The target was an NlpC/P60 domain-containing protein from Hyphomicrobiales, possibly a single domain of it: MMIEVSPAEASPGALVLFRMKPRAIAKHVGILTEPGAFLHAYERLGVIEEPLTQSWRRRIAFAFLFPQR

The starting binder was a nanobody, numbered sequentially along its chain like the target: QVQLQESGGGLVQAGGSLRLSCAGSGRTSGLDLMAWFRQAPGKEREFVSSIDLRTGSPVYRDSVKGRFTIARDNAANAVYLQMNSLKPEDTAVYYCAAIDMREPAMYWGQGTQVTVSS

Here is the predicted structure of the unmutated complex.
Amino acid sequence: MMIEVSPAEASPGALVLFRMKPRAIAKHVGILTEPGAFLHAYERLGVIEEPLTQSWRRRIAFAFLFPQR
Amino acid sequence: QVQLQESGGGLVQAGGSLRLSCAGSGRTSGLDLMAWFRQAPGKEREFVSSIDLRTGSPVYRDSVKGRFTIARDNAANAVYLQMNSLKPEDTAVYYCAAIDMREPAMYWGQGTQVTVSS
């Protein structure tokens, strides 16, 4: 069960949705790995980890946590 | 609906090895990624490793590079985490996750305990 949280509350294991352009639907998925990094599918490279730069942080529109059992 | 089941956890002495398995069942054909996270008591959950299910390309947390190896077995819908040179700080519950990046959807297993004694 996912629980929506603010982008600032996202933590490792969170699923985030990025809005890649103003007014676009937030559909680009990332998975946080560390406070400053995330996994996502990147063009023809497949799933890679990238630094969660300020540019990427500003694009987070939604974040979801999966509660521990 | 995807169900994940971890196995292979246990108690091992420092320097030892364990192999974790994560078996997936249900509608697994849409999955893009399988990953391992871990959580020690009182700490935040942390990423350990992932594998791209289409390319086989792995990602590792820096602290486990060279010690842990992730591998997939697409025929068995499973991934394995070979953990070598284990340290007490690797002690945690290890969770398997599977991600469909297009739905999107994320599925989690129930966890398997790994305890590394000094």
């Amino acid at each position: 069960m996912m629980i929506e949280v603010s982008p600032a509350e996202a933590s490792p294991g969170a699923l985030v949705l990025f809005r890649m352009k103003p007014r676009a639907i937030a559909k680009h998925v990332g998975i946080l790995t560390e406070p400053g990094a995330f996994l996502h599918a990147y063009e023809r490279l497949g799933v890679i980890e990238e630094p969660l730069t300020q540019s990427w942080r500003r694009r987070i529109a939604f974040a979801f946590l999966f509660p521990q059992r | 609906q995807v169900q994940l089941q971890e196995s292979g956890g246990g108690l091992v002495q420092a320097g030892g090895s364990l192999r974790l398995s994560c078996a997936g069942s249900g509608r697994t054909s849409g999955l893009d990624l399988m990953a391992w996270f871990r959580q020690a008591p009182g700490k935040e959950r942390e990423f350990v490793s992932s594998i791209d299910l289409r390319t086989g390309s792995p990602v590792y947390r820096d602290s486990v590079k060279g010690r842990f190896t992730i591998a997939r077995d697409n025929a068995a819908n499973a991934v394995y985490l070979q953990m070598n040179s284990l340290k007490p700080e690797d002690t945690a519950v290890y969770y398997c996750a599977a991600i469909d990046m297009r739905e999107p959807a994320m599925y989690w297993g129930q966890g398997t305990q790994v305890t590394v004694s000094s």

Every structure here was predicted, and every effect on binding was a computed judgement of the modelled interface rather than a measurement.

The first candidate replaced Ser50 with Met and Asp52 with Gly in the binder's CDR2, and the modelled interface deteriorated sharply. Ser50 had only grazed target Leu39, whereas Asp52 had rested against target Val47 and hydrogen-bonded to its backbone. No reliable complex emerged, perhaps because glycine could not supply that bond or methionine was too large. The starting design remained the reference.

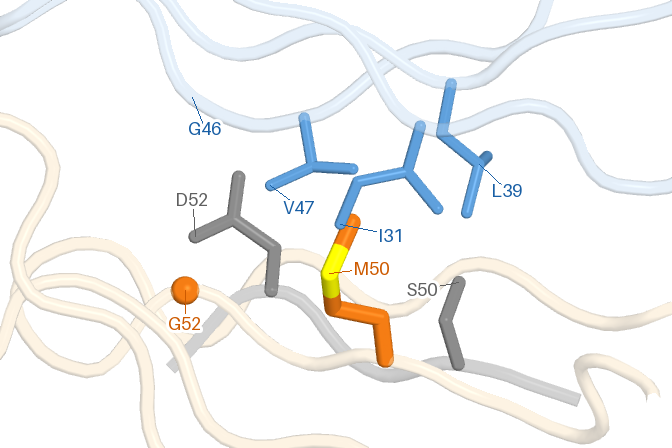
Ser50 to Met and Asp52 to Gly near target Leu39 and Val47, with old side chains gray, new ones orange and target residues blue. These views use one predicted model apiece and draw its polar contacts as dashes; the description keeps to bonds found in a majority of the models.

Leu33 to Ile in CDR1, together with Pro104 to Ala in CDR3, was computed to be favorable. Ile33 kept the contact with target Val47, although binder Met101 lost its own. Where proline had leaned on target Val29, alanine only brushed that residue, Met2, Leu15 and Leu17. These contacts did not explain the gain, but both replacements entered the reference.

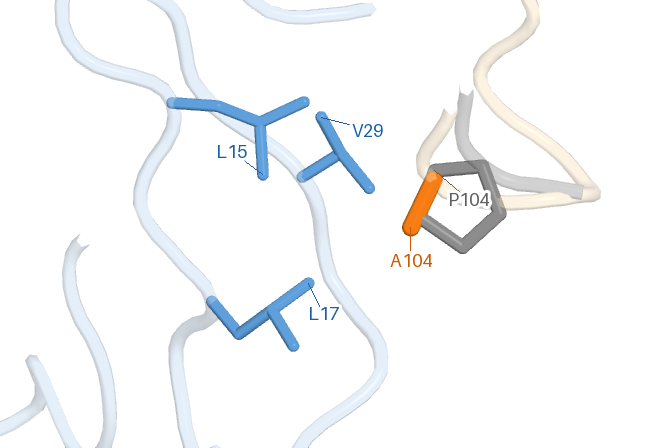
Pro104 to Ala beside target Leu15, Leu17 and Val29.

Ile33 to Phe with Val59 to Phe in CDR2 was predicted to be strongly deleterious. Ile33 had touched target Val47, and Val59 had lain against target Leu39 and Glu49. The candidate could not be placed with confidence, suggesting that at least one site lacked room for an aromatic ring.

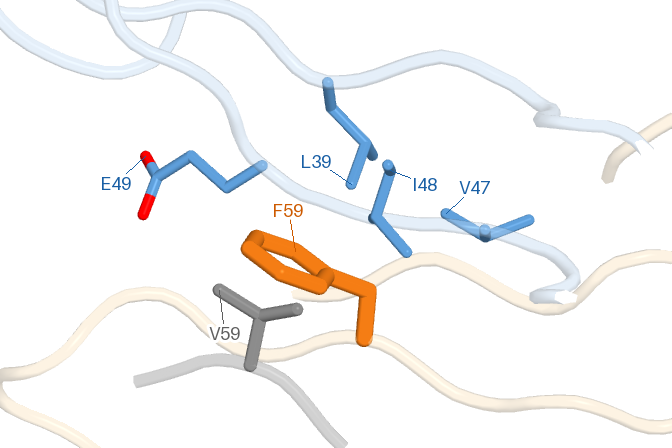
Val59 to Phe beside target Leu39, Val47, Ile48 and Glu49.

Replacing Met101 with Val in CDR3 was expected to reduce affinity greatly. Methionine had reached target Val29, His40 and Ala41, whereas the valine candidate had no dependable binding mode. A short, branched side chain probably could not span the same surface.

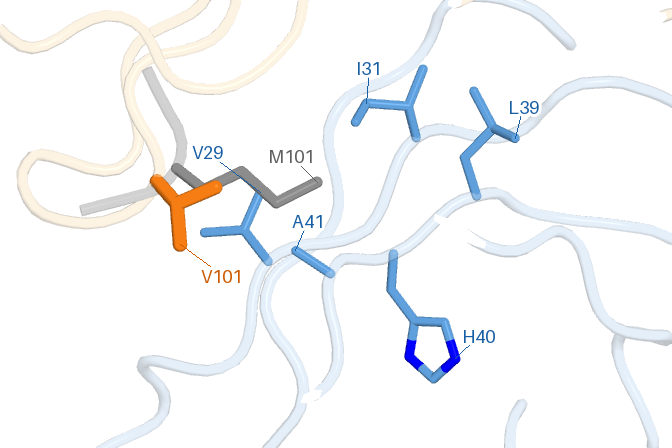
Met101 to Val among target Val29, His40 and Ala41.

With Gly30 to Ser in CDR1 and Arg102 to Gly in CDR3, the modelled interface improved. Neither position held a steady contact with the target before or after, so the effect may have been indirect, perhaps through loop conformation. Both replacements were carried forward.

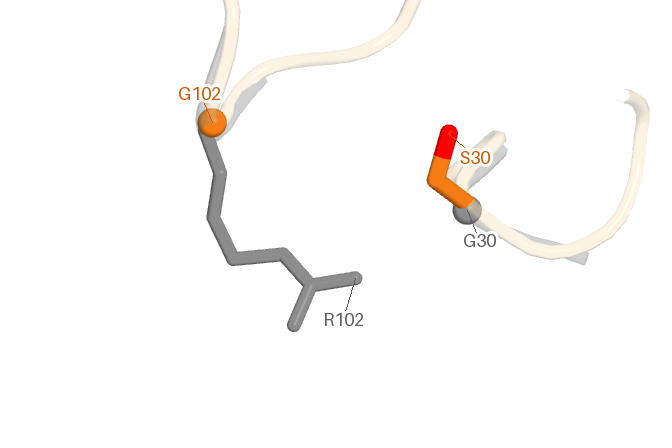
Gly30 to Ser and Arg102 to Gly, with no target residue near enough to be drawn.

Ile33 to Ala, in CDR1, was predicted to be beneficial. Alanine still touched target Val47, while binder Asp52 gained contact with target Gly46 and Met101 regained Val47. The smaller side chain may have let its neighbours settle closer to this target strand. The candidate became the reference.

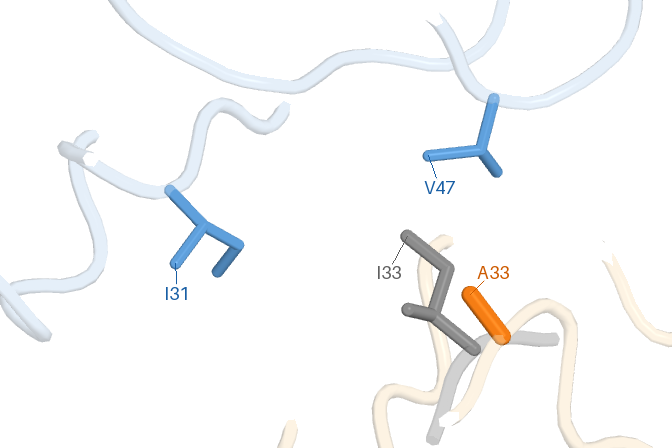
Ile33 to Ala near target Ile31 and Val47.

The CDR2 pair Asp52 to Glu and Val59 to Ile was computed to be highly unfavorable. Glutamate stayed against target Gly46 and Val47 but lost the backbone hydrogen bond, plausibly because its extra methylene displaced the carboxylate. Ile59 kept target Glu49 and exchanged Leu39 for Ile48, and binder Met106 lost target Leu15.

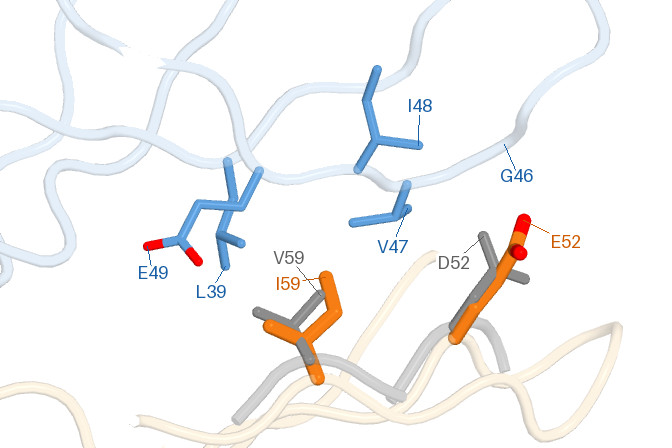
Asp52 to Glu and Val59 to Ile along target Leu39 and Gly46 to Glu49.

Asp32 to Thr in CDR1, combined with Val59 to Ile, was predicted to be neutral, and the reference was kept. Like aspartate, Thr32 only skimmed target Val47, while Ile59 left target Leu39 and lay along Val47, Ile48 and Glu49. Binder Met101 gained target Leu39 and Ala41, but Asp52 lost Gly46 and framework Arg45 lost its hydrogen bond to the backbone of target Phe66. Since isoleucine was tolerated here, Glu52 seemed the likelier cause of the previous decline.

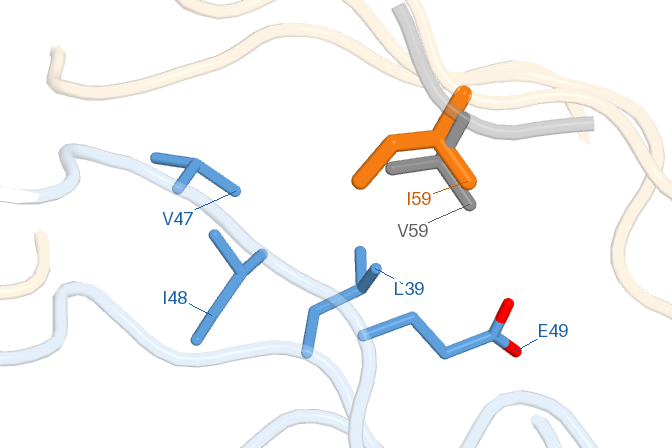
Val59 to Ile beside target Leu39, Val47, Ile48 and Glu49.

A large reduction in affinity was expected from Asp32 to Tyr with Met101 to Tyr. Position 32 lost its faint contact with target Val47. Tyr101 kept methionine's target partners, Val29, His40 and Val47, and added Ala41, while framework Tyr95 gained a hydrogen bond to target Gln68. The contacts thus offered little explanation for the result.

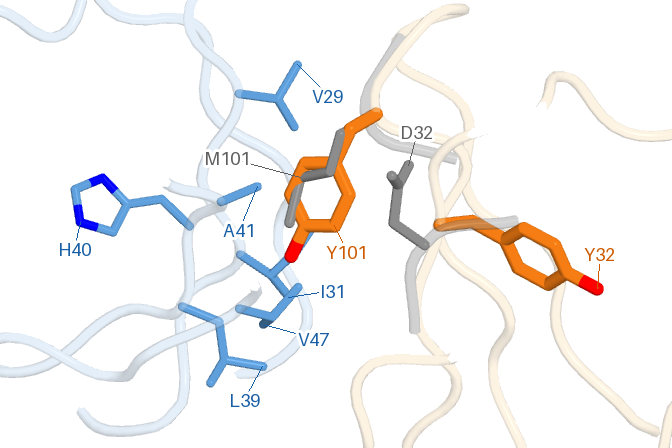
Asp32 to Tyr and Met101 to Tyr, with target Val29, His40, Ala41 and Val47.

When Met106 in CDR3 was replaced with Tyr, the modelled interface deteriorated. Tyrosine retained methionine's contacts with target Leu15, Ile31 and Phe66, added Met2 and Gly13, and hydrogen-bonded to the Gly13 backbone. However, framework Phe47 lost target Leu39 and framework Trp108 lost Gly13, so the ring may have fitted at the expense of packing elsewhere.

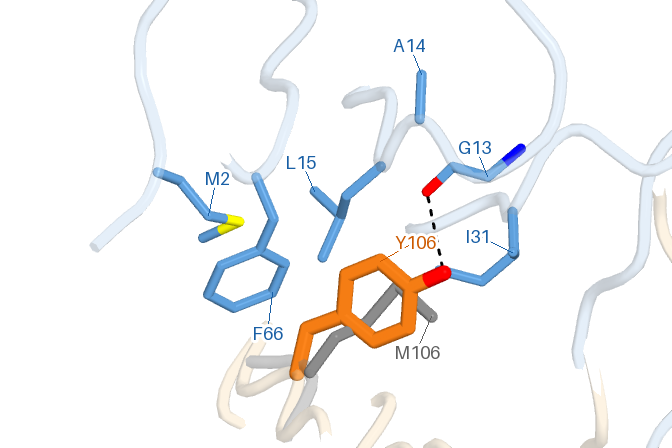
Met106 to Tyr among target Met2, Gly13, Leu15, Ile31 and Phe66.

Ile99 to Pro, also in CDR3, was computed to be unfavorable. Proline preserved the contact with target Ile31, and binder Met101 gained target Ala41, but Met106 lost target Leu15. Proline restricts the backbone and lacks an amide hydrogen, either of which could have altered the loop.

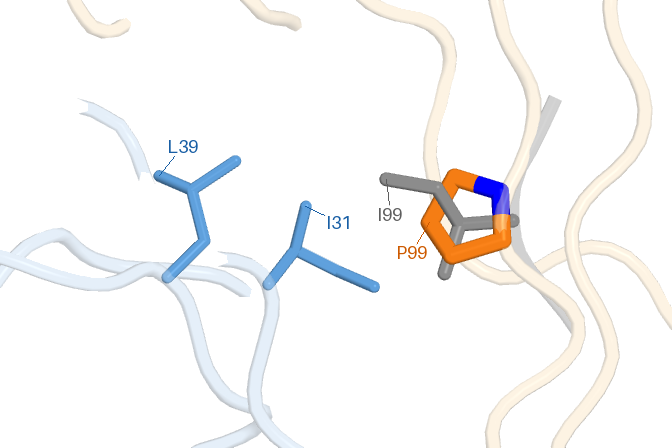
Ile99 to Pro near target Ile31 and Leu39.

Ala105 to Met in CDR3 left the modelled interface essentially unchanged. Alanine had been in marginal contact with target Leu15, whereas methionine rested on target Met2. This new hydrophobic contact apparently added little, and the replacement was not retained.

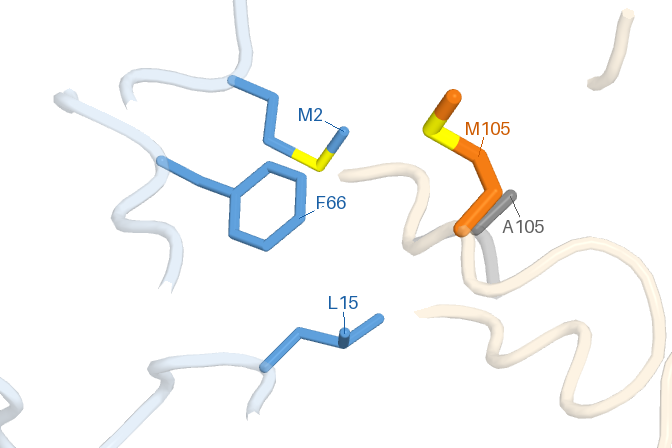
Ala105 to Met near target Met2, Leu15 and Phe66.

Combining Met101 to Val with Met106 to Phe was predicted to be severely deleterious. The methionines had covered target Val29, His40 and Val47, and Leu15, Ile31 and Phe66, respectively, and without them no credible complex was obtained. Val101 alone had done the same in an earlier reference, so the effect of Phe106 could not be judged.

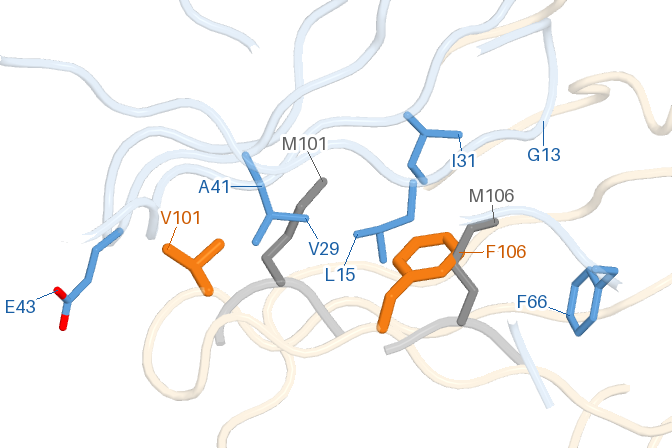
Met101 to Val and Met106 to Phe, with target Leu15, Val29, Ile31 and Phe66.

For Ala33 to Phe with Asp52 to Ile, the computed effect was very unfavorable. Both original residues had met target Val47, and the new candidate's placement was uncertain. Isoleucine could not form aspartate's hydrogen bond, and phenylalanine put bulk where trimming had helped, so either might have been responsible.

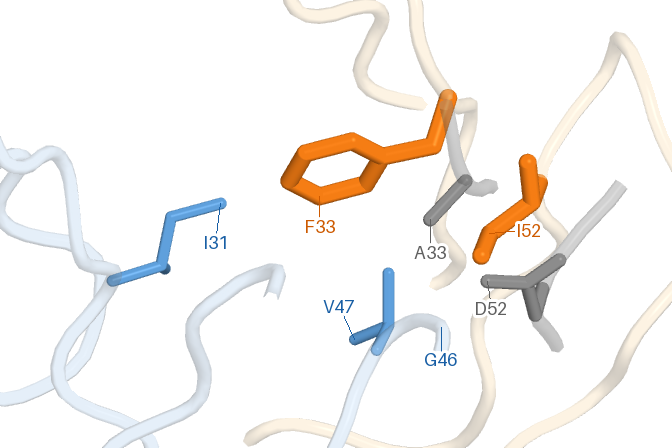
Ala33 to Phe and Asp52 to Ile near target Ile31, Gly46 and Val47.

Met106 to Lys was expected to reduce affinity drastically. Methionine had sat among target Leu15, Ile31 and Phe66, and the lysine candidate had no trustworthy binding mode. Lysine is similarly long and flexible, so the likely cost was placing a charge in this nonpolar patch.

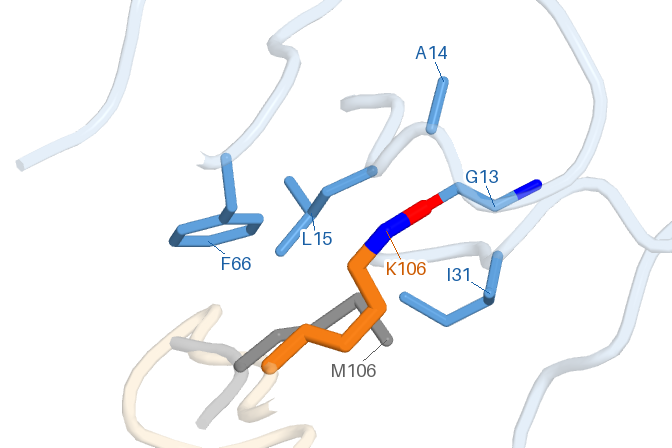
Met106 to Lys among target Leu15, Ile31 and Phe66.

The modelled interface deteriorated greatly with Val59 to Met and Met101 to Tyr. Valine had contacted target Leu39 and Glu49, and methionine Val29, His40 and Val47, but the new complex was too uncertain to interpret. Both candidates carrying Tyr101 had now fared poorly, although neither isolated it.

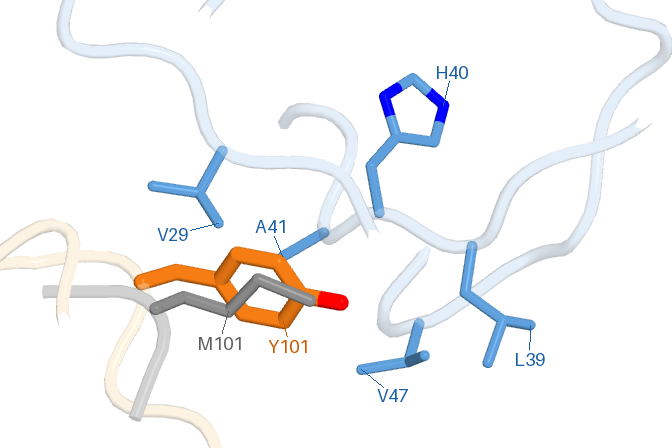
Met101 to Tyr among target Val29, Leu39, His40, Ala41 and Val47.

The best design overall carried Gly30 to Ser, Leu33 to Ala, Arg102 to Gly and Pro104 to Ala. Its interface was confidently predicted and was computed to be far more favorable than the starting one. Its sequence was: QVQLQESGGGLVQAGGSLRLSCAGSGRTSSLDAMAWFRQAPGKEREFVSSIDLRTGSPVYRDSVKGRFTIARDNAANAVYLQMNSLKPEDTAVYYCAAIDMGEAAMYWGQGTQVTVSS

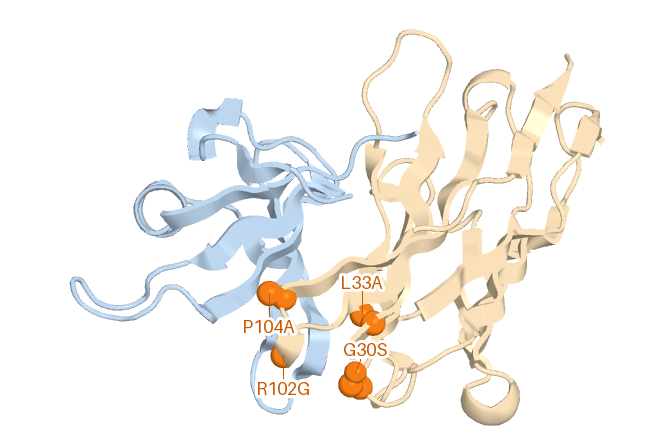
The final complex, with the target pale blue, the binder pale orange and side chains that differ from the start as orange spheres.

For this target, the predictions favored a largely hydrophobic surface laid across its strands. In CDR3, that meant flexible, uncharged methionines at 101, over target Val29, His40 and Val47, and at 106, over Leu15, Ile31 and Phe66, with Ile99 against Ile31. Near target Val47, they favored a small residue at binder position 33 and an aspartate at 52 able to hydrogen-bond to the target backbone. Position 59 suited a compact branched residue beside target Leu39 and Glu49. The framework, never varied, completed the interface: Phe37 and Trp108 met target Gly13, Phe47 met Thr33 and Leu39, Glu44 met Pro12, Tyr95 met Gln68, and Arg45 bonded to the Phe66 backbone.

The predictions argued against valine at 101, lysine or tyrosine at 106 and proline at 99. Less certainly, because these were tested only in pairs, they disfavored replacing Asp52 or placing aromatic rings at 33, 59 or 101. Larger side chains that added contacts brought no predicted gain, whereas trimming position 33 did.